# Interface swaps in a nanobody against a *Porphyra umbilicalis* C2 domain-containing protein

The starting design is a nanobody modelled with all three of its CDR loops against the strands and adjoining loops of a C2 domain-containing protein from *Porphyra umbilicalis*. All structures and binding effects described here are computed, not measured.

Target sequence: MVQMEGKLTAVLMSGSDLKGDDAYAIVKLGKKQVIKTNKDDSHNPEWNFTREVHIKGDYEEMTIAVYEDDDFSSDDFLGSVTIPVSRLSGGPVNGTFALQTKEGEPAGEIKAIFSFEAGEVSIFDQLKDKLHDSDSD

Starting nanobody: QVQLVESGGGLVRTGGSLRLSCAASGSISRFPLVKWYRQAPGLQREWIATIFMDGPTYYASSVEGRFTGSRENEETVYLYLNNLEPEDTAVYYCEVFSLSDARYYWGQGTQVTVSS

Residues are numbered sequentially along each chain, not by an antibody scheme. In CDR1, P32 and L33 rest on target T50, while K35 forms a salt bridge with target E52 near the like-charged target K7. In CDR2, F52 also meets target T50, and Y58 reaches target H132 and D135. CDR3 sets F97 against target T9 and S115, L99 against target V11, and A102 against target P92. Its Y104 lies along target K7 and hydrogen-bonds to target T9 and E52.

Each candidate is made from, and compared with, the best design so far, called the template.

## P32A and Y104F

According to the structural model, P32A with Y104F increases binding to the target. A32 keeps proline's contact with target T50. F104, lacking the hydroxyl, gives up the hydrogen bonds to target T9 and E52 and rests on target T9 and E117. Meanwhile, binder M53 gains target N48, and binder D54 gains target F49 and a salt bridge to target R51. This closer CDR2 engagement may outweigh the lost bonds. Both swaps enter the template.

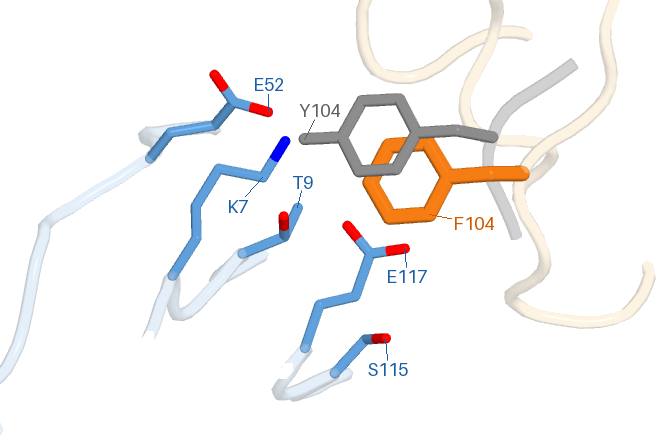
Y104F, with the old side chain in gray, the new in orange, and target K7, T9, E52 and E117 in blue. The close-ups each come from a single predicted structure, whose polar contacts are dashed; the discussion ignores those that don't recur across predictions.

## L33G and F52K

Introducing L33G and F52K is predicted to lower binding sharply. In the template, L33 covers target T50 and E52, and F52 covers target T50 and R51. The candidate cannot be placed reliably, so any explanation is inference: glycine removes a packing side chain, and lysine brings positive charge toward an arginine. The template stands.

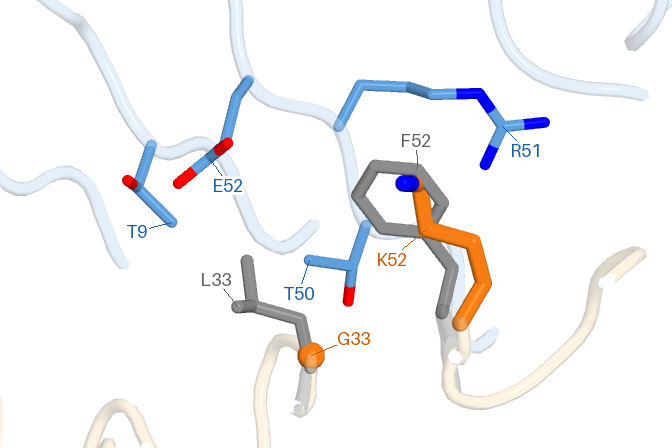
F52K and L33G overlaid on the template's pose, near target T50, R51 and E52.

## D54K and Y58L

With D54K and Y58L, predicted binding stays about where it was. K54 exchanges aspartate's contacts with target F49 and R51 for a hydrogen bond to the backbone of target E46, while L58 still meets target H132. Binder F52 trades target R51 for H132, and binder A32 leaves target T50. The salt bridge to target R51 thus appears replaceable, but neither swap is kept.

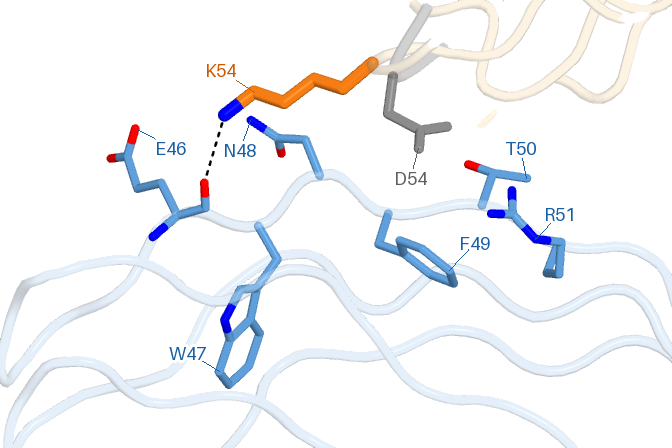
D54K beside target E46, N48, F49 and R51.

## D54Y, A102M and F104S

In modelled binding, the candidate with D54Y, A102M and F104S is severely impaired. No dependable complex emerges. Tyrosine removes the charge paired with target R51, methionine may crowd target P92 where alanine fits, and serine offers little to replace the ring against target T9 and E117. Any of these could contribute, and all are discarded.

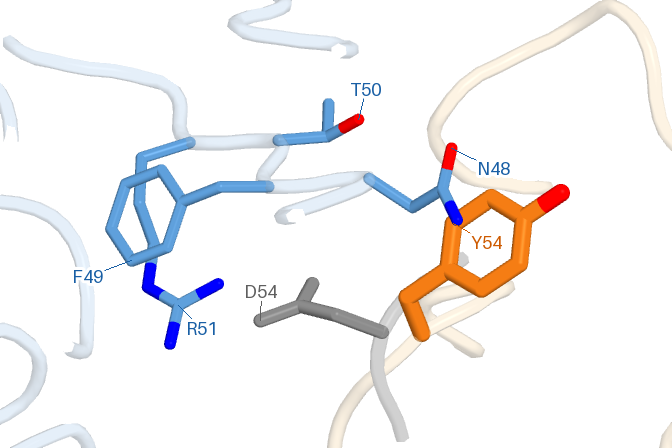
D54Y superimposed on the template's pose, with target N48, F49 and R51.

## F52L, D54Y and L99F

By the model's reckoning, F52L, D54Y and L99F make a far weaker binder than the template. The candidate's position is uncertain. Leucine may cover target T50 and R51 less well than phenylalanine, tyrosine cannot keep the salt bridge to target R51, and a rigid ring may fit poorly where L99 meets target V11. None is retained.

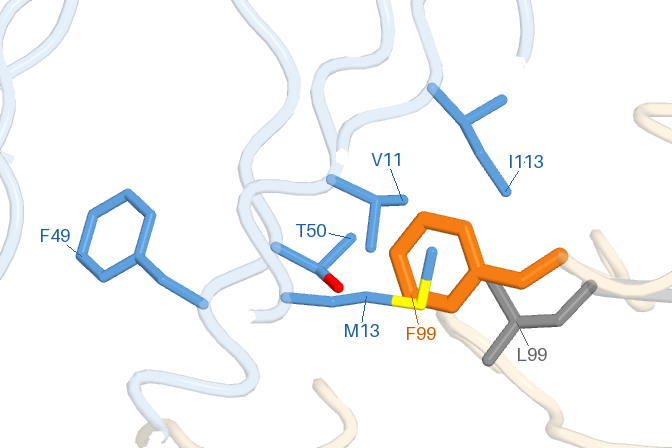
L99F laid over the template's pose, near target V11, M13 and I113.

## L33R and D54W

The swaps L33R and D54W greatly compromise predicted affinity. Arginine might seem a partner for target E52, but it displaces leucine's packing on target T50 and E52 and adds positive charge near binder K35. Tryptophan puts bulk in place of a small acid beside target F49 and R51. No trustworthy pose is available to test either idea, and the template is unchanged.

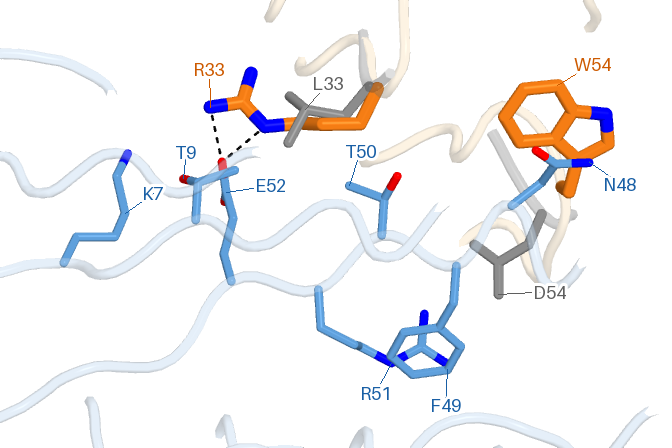
D54W and L33R with target F49, T50, R51 and E52.

## P56D, Y58N and F97Y

The structural model indicates that P56D, Y58N and F97Y together decrease binding steeply. Template P56 only grazes target R51, and Y58 leans on target H132, whereas F97 nestles among target T9, V11, I113 and S115. A hydroxyl could be hard to accommodate in that partly nonpolar patch, although the candidate's contacts are unresolved and the other swaps may matter. It is set aside.

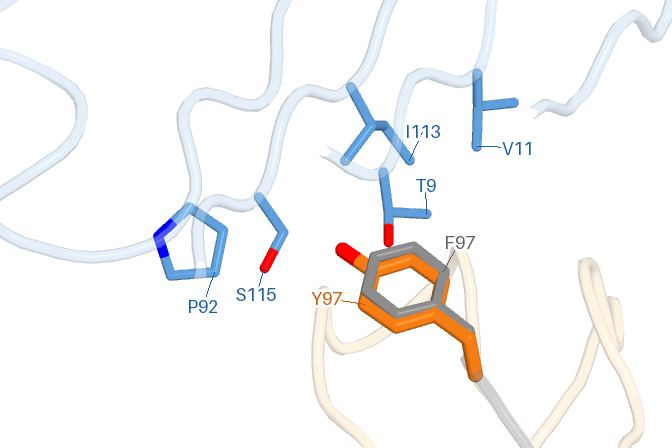
F97Y overlaid on the template's pose, among target T9, V11, I113 and S115.

## Y58N and L99F

Introducing Y58N and L99F is expected to lower binding greatly. The swaps alter the side chains facing target H132 and V11, respectively, and no convincing arrangement results. Each has already appeared in a much poorer candidate, so either could be responsible: asparagine may be too short and phenylalanine too bulky. Neither is carried forward.

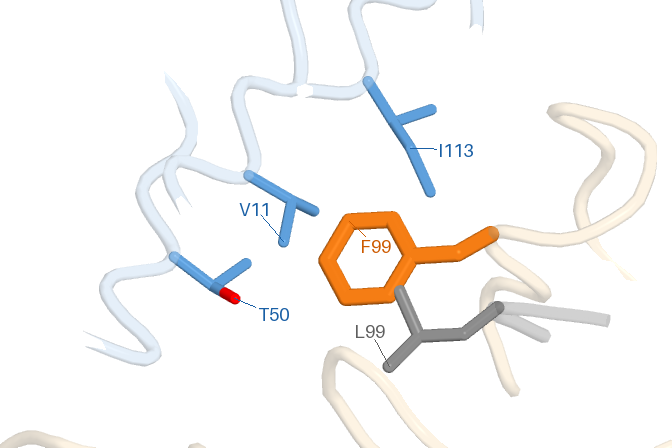
L99F placed on the template's pose, beside target V11, T50 and I113.

## D54M and L99Y

With D54M and L99Y, computed binding goes far down. The candidate finds no well-defined seat on the target. Methionine cannot reproduce aspartate's salt bridge to target R51, and tyrosine again puts a ring where leucine touches target V11. A preference for aliphatic shape at binder position 99 is plausible, though not isolated. The template remains.

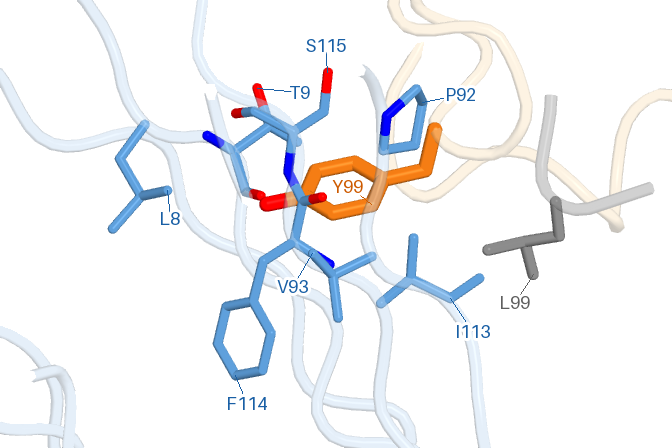
L99Y superimposed on the template's pose, with target T9, P92, I113 and S115.

## V34T, Y58E and L99I

In predicted binding, the candidate with V34T, Y58E and L99I is improved. Where leucine reaches only target V11, isoleucine also engages target M13 and I113, and binder A32 gains target V11 as well. E58 maintains the contact with target H132, while binder position 34 has no persistent target contact before or after. Fuller coverage of the hydrophobic patch is a likely explanation, but the credit cannot be divided. All three swaps join the template.

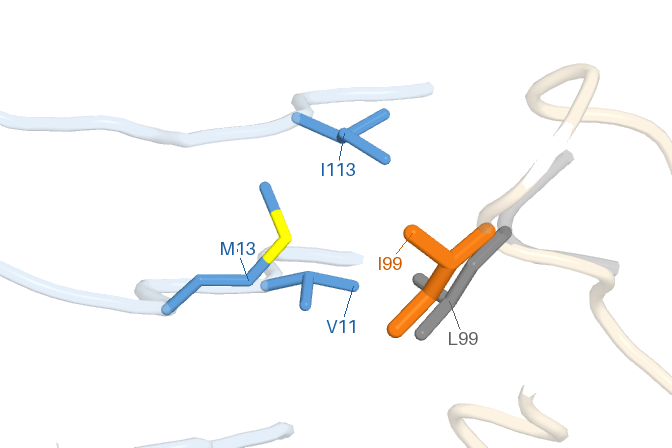
L99I with target V11, M13 and I113.

## D54E and F104Y

By the model's estimate, D54E with F104Y gives a stronger binder than the template. F104, which by now rests only on target E117, reverts to a tyrosine that also lies against target K7 and T9 and hydrogen-bonds to target T9 and E52. The longer acid at binder position 54 shifts from target F49 to N48, and binder I99 loses target V11. The restored hydroxyl plausibly suits this polar patch, though E54 may contribute. Both swaps are adopted.

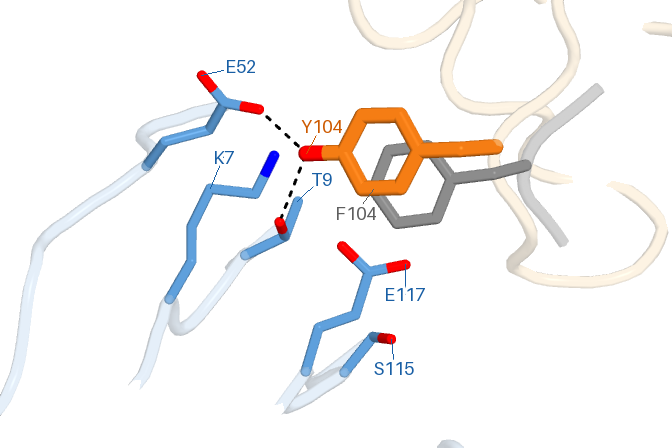
F104Y among target K7, T9, E52 and E117.

## K35E and Y104E

The K35E and Y104E pair severely compromises modelled affinity. Template K35 forms a salt bridge with target E52, and Y104 hydrogen-bonds to that same acid. No reliable pose is obtained, but the new glutamates would face target E52 and E117, where repulsion probably outweighs any attraction to target K7. The template keeps its lysine and tyrosine.

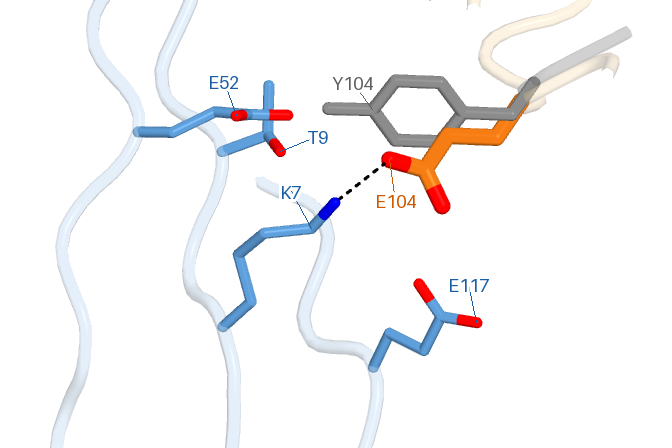
Y104E with target K7, T9, E52 and E117.

## A102G and Y104H

According to the model, A102G with Y104H decreases binding. Glycine only brushes target P92, on which alanine's methyl rests. Histidine keeps the hydrogen bond to target T9 and the contact with target E117 but misses target K7 and E52, perhaps because it is shorter. Binder E95 gains a salt bridge to target K7 while also approaching the acidic target E52 and E117, and binder A32 loses target V11. Neither swap is kept.

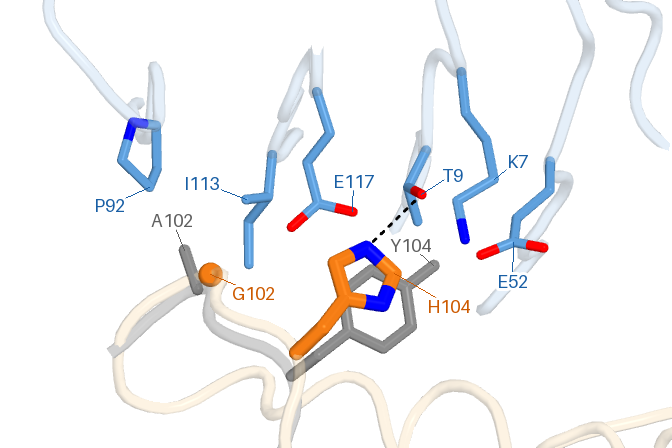
Y104H and A102G near target T9, E52, P92 and E117.

## R30Y and F97N

Introducing R30Y and F97N is predicted to lower binding drastically. R30 merely skims target M13 and N48, whereas F97 spans target T9, V11, I113 and S115. Replacing that broad ring with a small amide seems the likelier cause, although the candidate's placement is too uncertain to confirm it. The template stands.

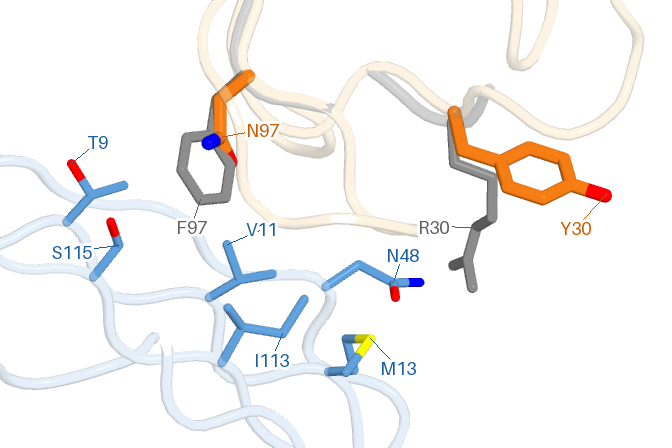
F97N and R30Y overlaid on the template's pose, with target V11, M13, N48 and I113.

## L33F, F52W and I99Y

With L33F, F52W and I99Y, expected binding falls a long way. Yet each new ring finds partners: F33 adds target T9, W52 settles on target T50 and R51, and Y99 retains target M13 and I113. Elsewhere, binder A32 loses target V11 and its backbone hydrogen bond to target T50, and binder Y104 no longer packs against target T9. The added bulk may unseat neighbouring residues. The candidate is dropped.

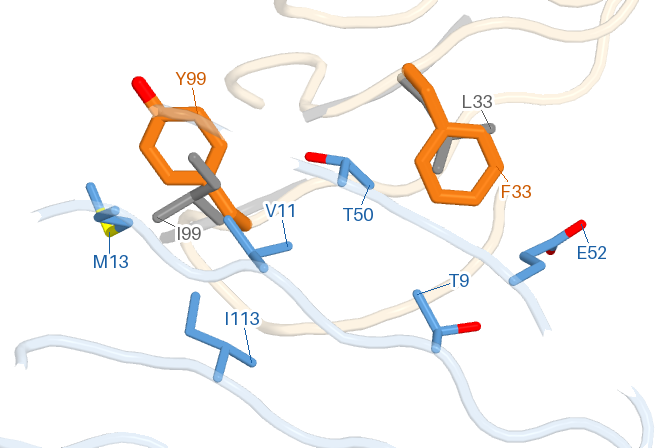
I99Y and L33F beside target T9, M13, T50, E52 and I113.

## A32Q, M53S and I99F

In computed binding, the candidate with A32Q, M53S and I99F is heavily impaired. It has no credible docked arrangement. A32 sits close against target V11 and T50, where glutamine may not fit. Serine shortens the side chain that meets target N48, and phenylalanine changes the shape presented to target M13 and I113. None is adopted.

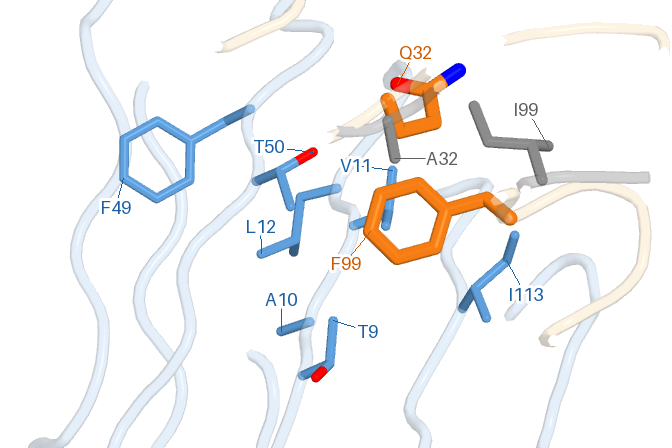
I99F and A32Q laid over the template's pose, near target V11, T50 and I113.

## R30S, F52S and I99S

By the model's reckoning, R30S, F52S and I99S yield a much weaker binder than the template. S30 loses arginine's faint contacts, and S52, like the template's phenylalanine, scarcely reaches target T50. The clearest change is at S99, which exchanges packing on target M13 and I113 for glancing contact with target N94 and I113. Binder A32 also loses target V11, so poorer hydrophobic coverage is a reasonable explanation. The template is retained.

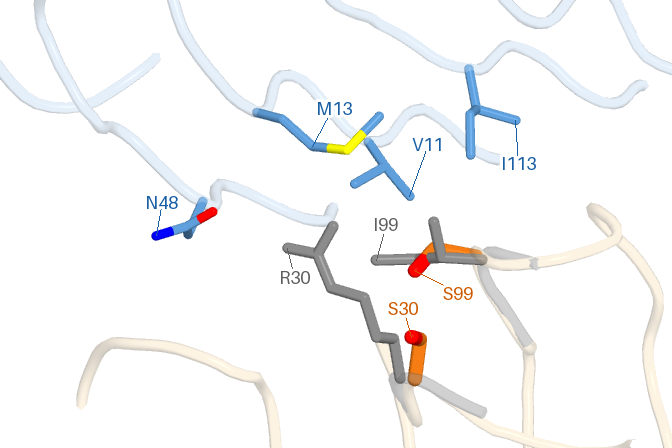
I99S and R30S with target V11, M13, N48 and I113.

## M53T and Y104F

The swaps M53T and Y104F strongly compromise predicted affinity. T53 replaces methionine's packing on target N48 with hydrogen bonds to that residue's backbone and to target T50. F104 touches only target T9, losing tyrosine's hydrogen bonds and its contacts with target K7 and E117. Because Y104F earlier accompanies an improvement, the hydroxyl alone is an incomplete explanation; its value may depend on context, or T53 may be costly. Neither swap is kept.

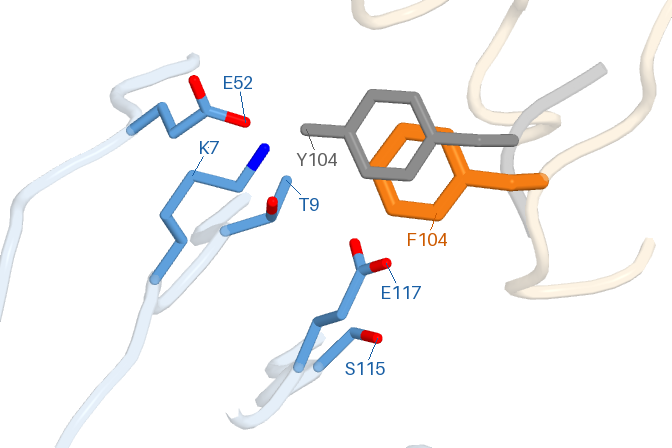
Y104F beside target K7, T9, E52 and E117.

## The resulting design and the target's preferences

The best design overall carries P32A, V34T, D54E, Y58E and L99I, with Y104 restored. It is predicted to bind far better than the starting nanobody, and its interface is modelled with moderate confidence.

Final sequence: QVQLVESGGGLVRTGGSLRLSCAASGSISRFALTKWYRQAPGLQREWIATIFMEGPTEYASSVEGRFTGSRENEETVYLYLNNLEPEDTAVYYCEVFSISDARYYWGQGTQVTVSS

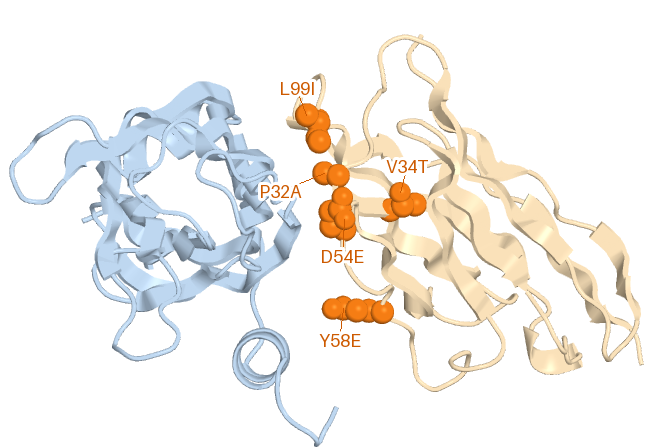
The whole final complex, with the target in pale blue, the binder in pale orange, and side chains that differ from the start as orange spheres.

Since every candidate combines swaps, preferences at single positions remain inferences. The predictions favor a fitted hydrophobic centre over target V11, M13 and I113, supplied by the binder's small A32, aromatic F97 and branched I99. Around it, they favor L33 against target T50 and E52, M53 against target N48, and A102 against target P92, with F52 retained despite its light final contact. At the polar edge, they favor a positive K35 opposite target E52 and, in this setting, Y104 hydrogen-bonded to target T9 and E52. Binder positions 54 and 58 appear more permissive, and glutamate serves at both, resting on target N48 and hydrogen-bonding to target H132, respectively.

The predictions disfavor combinations that put rings or serine at binder position 99, large hydrophobic residues at 54, asparagine at 58, or acids at 35 and 104, as well as those replacing binder L33, F52 or F97. Overall, they favor matched shape and charge over added bulk.